The target is the exoenzyme S synthesis regulatory protein ExsA: MIYALIDLRIKELLLLLAHGQQGASLLSVFRQLSNRQAERLQSFMENNYLKEWKLNEFAKEFGMGLTTFKELFSTIYNTSPRAWISERRIMYAHQLLINTDLSIVDISMEAGFSSQSYFTQSYRKRFGFTPSRARGDHDE

The starting binder is a nanobody: QLQLVESGGGLVQAGGSMRLSCAASGTVTFVVTGWHRQAPGKQRELVAKIIGSFTRYDDSVKGRFTISRDNTKNTVYLQMNSLKVEDTAVYYCAALPATSDFPKYWGQGTQVTVSS

Here is the predicted structure of the unmutated complex.
Amino acid sequence: MIYALIDLRIKELLLLLAHGQQGASLLSVFRQLSNRQAERLQSFMENNYLKEWKLNEFAKEFGMGLTTFKELFSTIYNTSPRAWISERRIMYAHQLLINTDLSIVDISMEAGFSSQSYFTQSYRKRFGFTPSRARGDHDE
Amino acid sequence: QLQLVESGGGLVQAGGSMRLSCAASGTVTFVVTGWHRQAPGKQRELVAKIIGSFTRYDDSVKGRFTISRDNTKNTVYLQMNSLKVEDTAVYYCAALPATSDFPKYWGQGTQVTVSS
Repeated sequence: MIYALIDLRIKELLLLLAHGQQGASLLSVFRQLSNRQAERLQSFMENNYLKEWKLNEFAKEFGMGLTTFKELFSTIYNTSPRAWISERRIMYAHQLLINTDLSIVDISMEAGFSSQSYFTQSYRKRFGFTPSRARGDHDE
Repeated sequence: QLQLVESGGGLVQAGGSMRLSCAASGTVTFVVTGWHRQAPGKQRELVAKIIGSFTRYDDSVKGRFTISRDNTKNTVYLQMNSLKVEDTAVYYCAALPATSDFPKYWGQGTQVTVSS
């Protein structure tokens, strides 16, 4: 819950010290800590976005409460976790469509969609054409 | 920002083996990675792809080449066994980042020469 607030207070303190006598060194440390945390969240999300987890389960597995997780996520990605996960699942399905011979049903299931119909609607909304059309000449 | 570095190419006798590596610099996670090759006077052609746990191979290399990925090192490998003179080519690593905002990336290429 307070991770993002504590982190903000630490950053505030470091910025005040940075305007003091050892600012360049402290700014370098601060930047490294921020970069490491962003990399940790990015790695976690890239490894888990296909998991059948509710949002609070994502937060728990990352090691924080839901509210704190959402705040951190928004800071790093500038979007909600739900929106980000949706976009990444659609992009994964798209890459499976153009790079494998998996059936459209199998792709929808692999990318975590509840049905092929919902997958097709979501895909069309995102790309402007159906999964079948995206695949082109392969017996369709 | 994203750079791909191939290694492992060189000269090998027919029937031999060679392993190519493609390491990505930076923090970007790959969604699709693959190997292409271009022989003298021919067009660049796909050799192998890996996306998630799914692999695809050109028919000419099935059973002889194996693509794999080490997620902890952001590295993709191409194990090439039972090499033939026809496998002589420049081999290129190709990757697509996990986001739609990044173009497909290519390495500089590594020469593989199979002598008879």

The site on ExsA is a patch of helices and adjoining loops, taking in Ser43, Glu46 to Lys51, much of Arg88 to Leu102, and Glu110. Numbering runs sequentially along each chain, with no antibody scheme. All structures and binding outcomes here come from computation rather than measurement. Each mutant is compared with the template, the best design so far. The first template is the starting nanobody, which has no reliable placement on ExsA.

If I had to sum up the prediction for p.Arg56His + p.Ser100Thr in a word, it'd be worse. CDR2 trades an arginine for a shorter, mostly neutral ring, and CDR3 gains a methyl group. Neither design docks convincingly, so no contacts explain the drop.

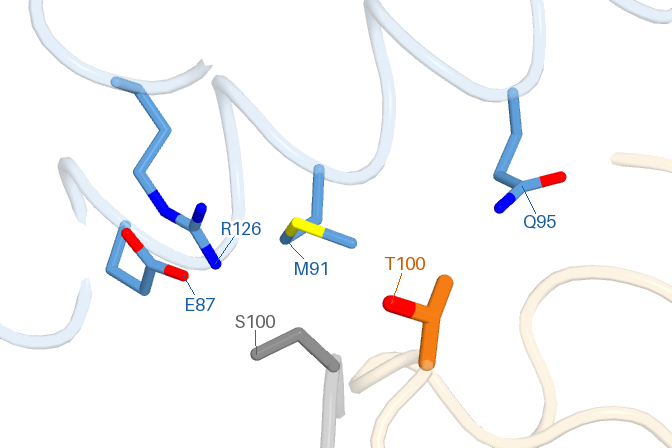
The p.Ser100Thr substitution, with the old side chain gray, the new one orange, and target Glu87, Met91, Gln95 and Arg126 blue. The close-ups each come from a single predicted structure, whose polar contacts are dashed; the text follows the consensus of the predictions, so the two can differ.

For p.Ile51Leu + p.Phe54Leu against ExsA, the forecast is unfavorable. Both CDR2 positions stay hydrophobic but change shape. The placement remains too uncertain to interpret, and the template stands.

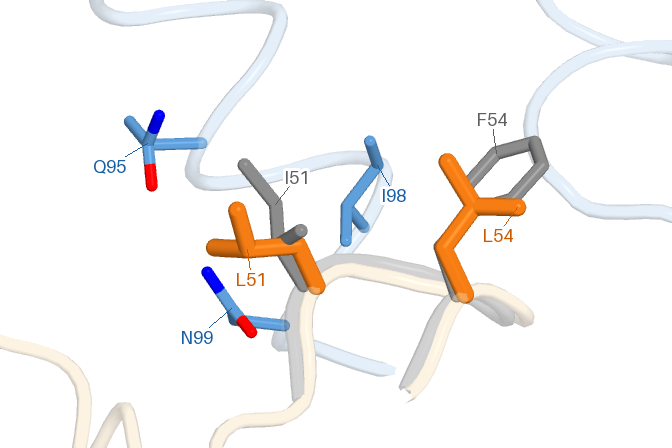
The p.Ile51Leu + p.Phe54Leu pair near target Gln95, Ile98 and Asn99, with the old binder superposed on the new pose.

Introducing p.Phe30Tyr + p.Ser53Arg increases the predicted affinity. A defined complex emerges, with Arg53 in CDR2 forming a salt bridge to target Glu110 and Tyr30 in CDR1 just grazing target Arg88. The charge pair is a tempting explanation, but neither substitution is tested alone. Both go into the template.

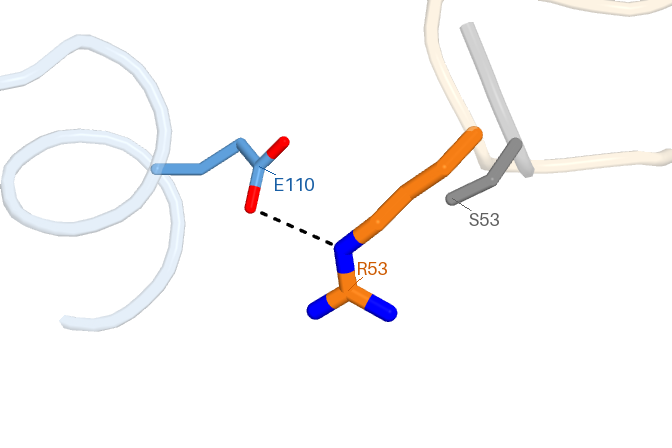
The p.Ser53Arg substitution with target Glu110.

If p.Val31Tyr is made, binding is expected to be far better. The valine only brushes target Arg88, and the tyrosine has no stable partner, but the nanobody shifts. Its Thr27 now packs against target Glu46 and Asn47 and hydrogen-bonds to the latter, while its Thr29 leaves target Glu46 and its Ile51 leaves target Asn99. I infer an indirect effect, perhaps on the shape of CDR1. This mutant becomes the template.

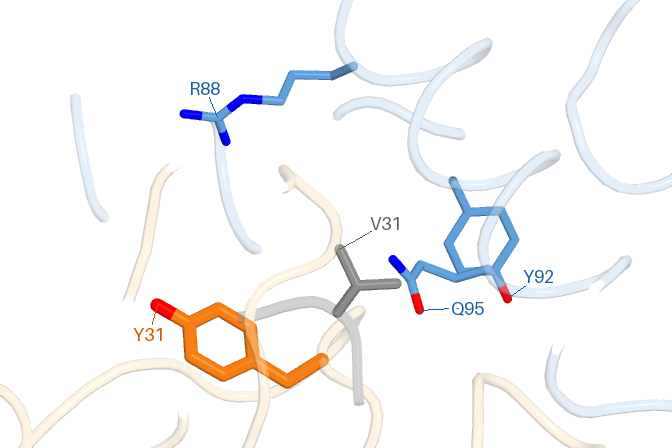
The p.Val31Tyr substitution with target Arg88, Tyr92 and Gln95.

The predicted affinity of p.Ser100Tyr is essentially unaltered. This CDR3 position goes from no persistent contact to a hydrogen bond with target Gln95. That bond uses the binder's backbone, so the ring seems to add little, and the serine stays.

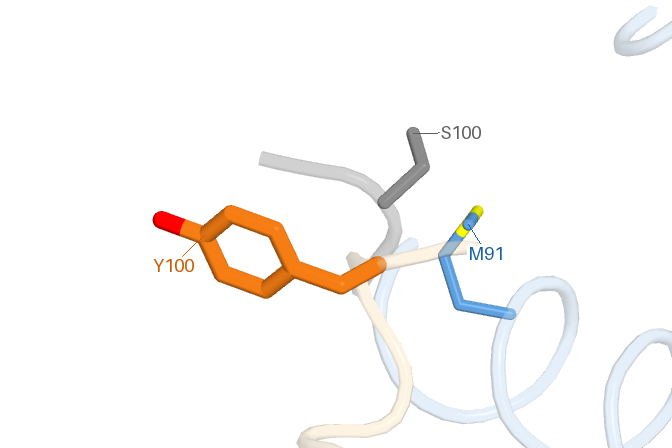
The p.Ser100Tyr substitution with target Met91.

Here is the call for p.Tyr30Phe + p.Gly52Glu: modelled binding is sharply down. In the template, Tyr30 lies against target residues Glu46 through Leu50 and Tyr92, and hydrogen-bonds to the backbone of target Asn47. Phenylalanine loses that bond and the packing with Glu46 and Asn48. Binder Glu52, like the glycine, hardly reaches target Tyr92. New contacts elsewhere, including binder Arg56 with target Thr100, do not compensate.

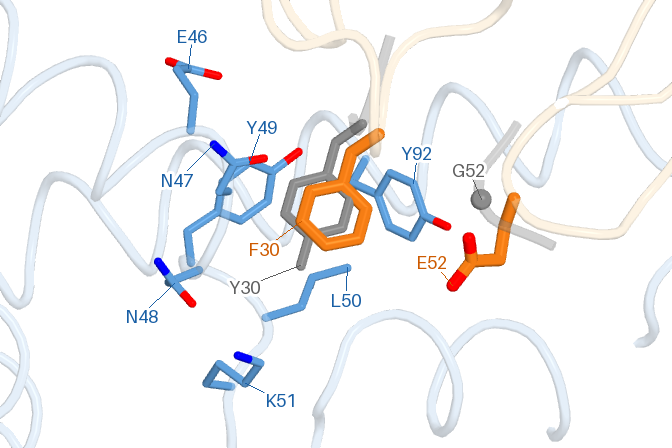
The p.Tyr30Phe + p.Gly52Glu pair with target Glu46 through Lys51 and Tyr92.

Summed up briefly, the prediction for p.Tyr30Phe alone is far worse. The ring keeps target Tyr49, Leu50 and Tyr92 but loses Glu46 through Asn48, hydrogen bond included. Binder Phe54 and Thr99 also come away from target Thr100 and Arg88, respectively. Only a hydroxyl has gone, which suggests that it helps seat the ring and the wider interface.

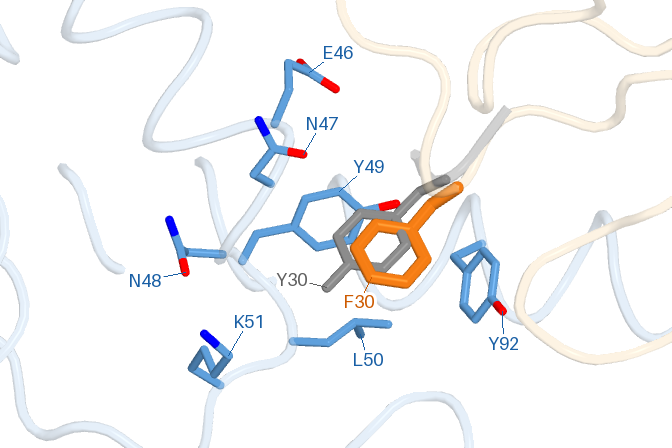
The p.Tyr30Phe substitution with target Glu46 through Lys51 and Tyr92.

Against ExsA, p.Val32Ser + p.Phe54Arg is computed to be strongly unfavorable. The template's Val32 rests on target Gln95 and Asn99, and its Phe54 covers target Leu96, Thr100, Leu102 and Glu110. With both made polar, the nanobody no longer docks reliably. Lost hydrophobic packing is a plausible cause, though I cannot divide the blame.

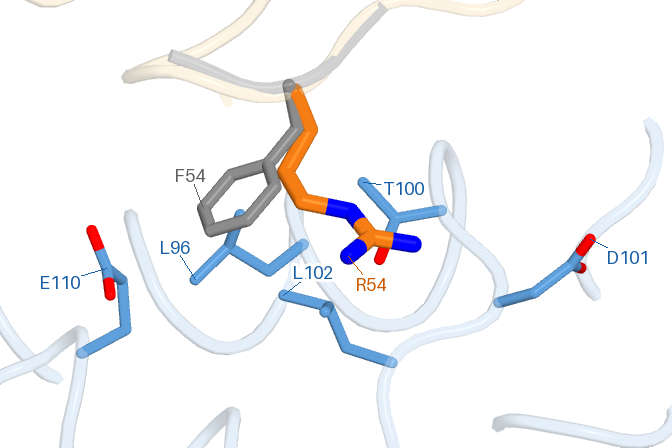
The p.Phe54Arg substitution near target Leu96, Thr100, Leu102 and Glu110, with the mutant superposed on the template's pose.

With p.Phe54Tyr, binding is expected to be comparable. The ring keeps target Thr100, Leu102 and Glu110, gains a hydrogen bond to that glutamate, and gives up target Leu96. Gain and loss may simply cancel, and the template keeps phenylalanine.

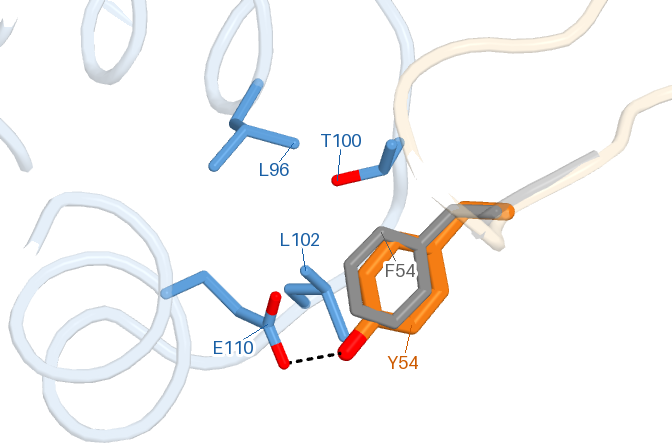
The p.Phe54Tyr substitution with target Leu96, Thr100, Leu102 and Glu110.

Predicted affinity for p.Lys49His + p.Gly52Trp is compromised. Binder Lys49 packs and hydrogen-bonds with target Asn99; histidine still packs there but bonds to its backbone. The tryptophan settles against target Tyr92, and binder Arg56 and Asp101 gain hydrogen bonds, while binder Phe54 loses target Thr100. These contacts do not readily explain the decline, though replacing glycine could strain CDR2.

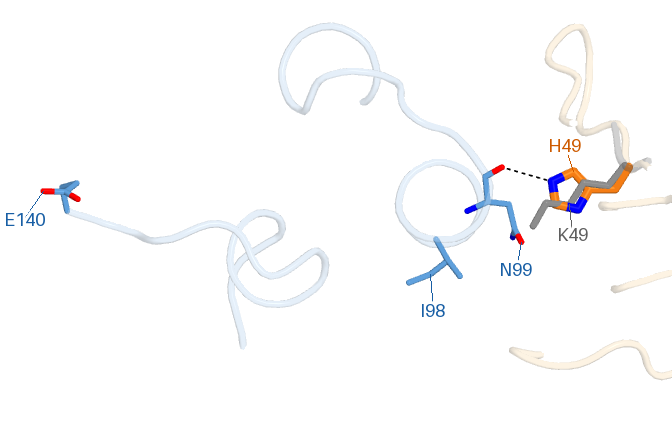
The p.Lys49His substitution with target Ile98, Asn99 and Glu140.

The call for p.Tyr30Asn + p.Lys104Gln is that computed binding is steeply down. Asparagine finds a hydrogen bond to the backbone of target Glu46, but of the tyrosine's packing partners it keeps only Tyr49 and Tyr92. Binder Thr27 also stops packing against target Asn47. Binder position 104 has no lasting contact either way, so I suspect the missing ring.

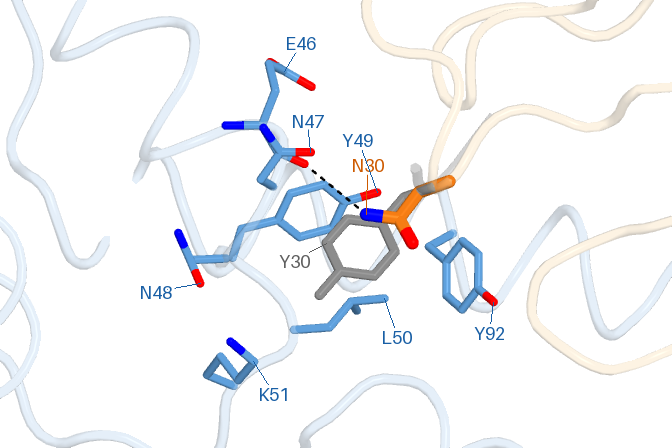
The p.Tyr30Asn substitution with target Glu46 through Lys51 and Tyr92.

In short, I'd put the prediction for p.Tyr30Met + p.Phe54Leu at far worse. Methionine packs only against target Glu46, with a backbone hydrogen bond to target Arg88, and leucine retains only target Leu102. Neighboring contacts rearrange, with binder Thr27 releasing target Asn47. Aliphatic side chains apparently cover less of this surface than the rings do, although their separate costs are unknown.

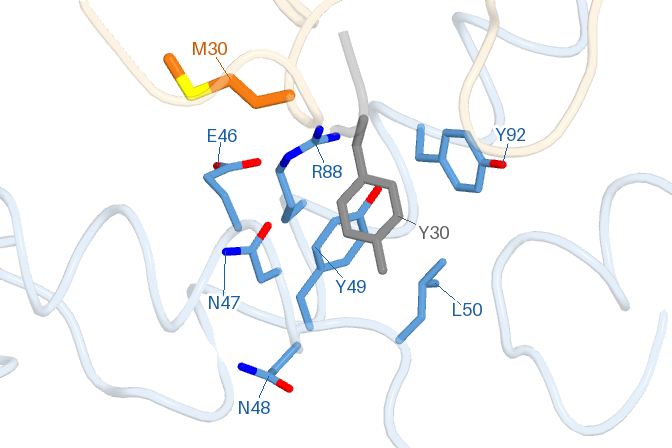
The p.Tyr30Met substitution with target Glu46 through Leu50, Arg88 and Tyr92.

Introducing p.Tyr30Trp + p.Arg56Tyr greatly decreases the modelled affinity. The pose moves, and the indole hydrogen-bonds to target Glu46 while lying against target Trp84, Arg88 and Met91. Binder Thr27 and Thr29 both lose their bonds to target Asn47. Binder Tyr56 gives up the arginine's glancing contact with target Ile98 through Asp101. Tryptophan may be too bulky for the tyrosine's seat.

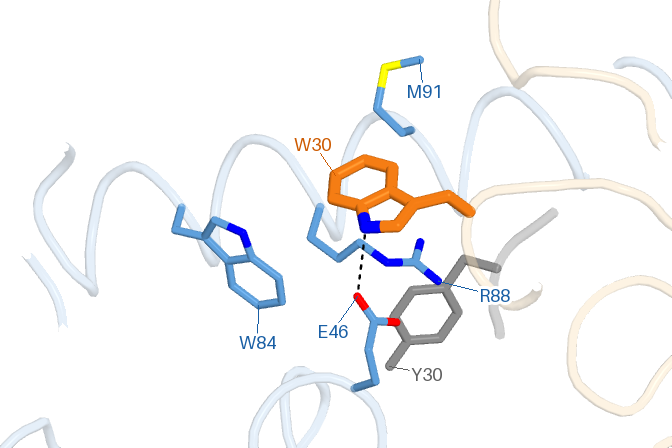
The p.Tyr30Trp substitution near target Glu46, Trp84, Arg88 and Met91, with the old binder superposed on the new pose.

If p.Leu96Gln + p.Lys104Asn is made, binding is predicted to be better. In CDR3, Leu96 merely skims target Gln95, whereas glutamine hydrogen-bonds to it, a natural pairing of amides. Binder Arg56 also settles onto target Thr100. Binder Asn104, like the lysine, has no steady partner, so the new bond is the likelier cause, though it is not isolated. Both substitutions join the template.

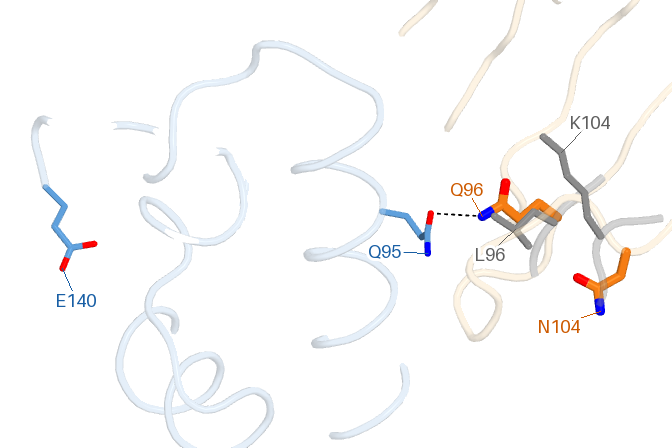
The p.Leu96Gln + p.Lys104Asn pair with target Gln95 and Glu140.

Here is the call for p.Arg56Phe + p.Ala98Gly: predicted binding is far down. Phenylalanine loses the arginine's contact with target Thr100. Glycine keeps the backbone bond to target Gln95 but lacks the methyl group that sits against target Met91 and Tyr92. Binder Tyr30, Phe54 and Thr99 shed some packing too, suggesting a general loosening that either substitution could cause.

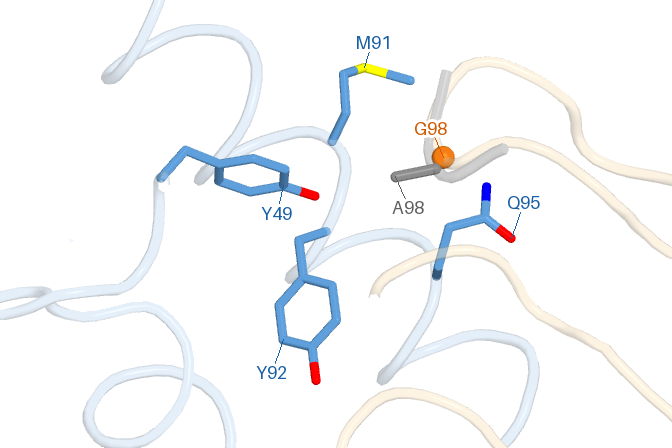
The p.Ala98Gly substitution with target Tyr49, Met91, Tyr92 and Gln95.

The best design carries p.Phe30Tyr + p.Val31Tyr + p.Ser53Arg + p.Leu96Gln + p.Lys104Asn. It has a confidently modelled interface and is predicted to bind far better than the start.

Its sequence is: QLQLVESGGGLVQAGGSMRLSCAASGTVTYYVTGWHRQAPGKQRELVAKIIGRFTRYDDSVKGRFTISRDNTKNTVYLQMNSLKVEDTAVYYCAAQPATSDFPNYWGQGTQVTVSS

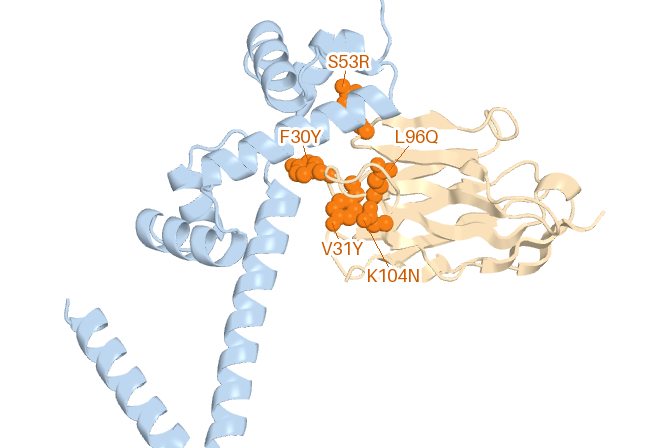
The whole final complex, with ExsA pale blue, the nanobody pale orange, and side chains that differ from the start as orange spheres.

The predictions most clearly favor tyrosine at binder position 30, lying across target Glu46 to Leu50 and Tyr92. Its size and hydroxyl both seem to matter, although its hydrogen bond to the target backbone is not evident in the final model. Beside it, binder Thr27 and Thr29 bond to target Asn47, and binder Tyr31 appears to help indirectly.

In CDR2, the models favor Arg53 opposite target Glu110 and an aromatic ring at 54, either phenylalanine or tyrosine, over target Thr100 and Leu102. Binder Val32, Lys49 and Ile51 cover the helix from target Tyr92 to Asn99. In CDR3, they favor hydrogen bonds to target Gln95, from Gln96 and the loop's backbone, with the small Ala98 and Thr99 side chains close against target Met91.

What the predictions discourage is replacing binder Tyr30, even with phenylalanine. On the weaker evidence of paired substitutions, they also argue against enlarging binder Gly52, trimming Ala98, making Val32 polar, replacing Arg56 or giving up the ring at 54.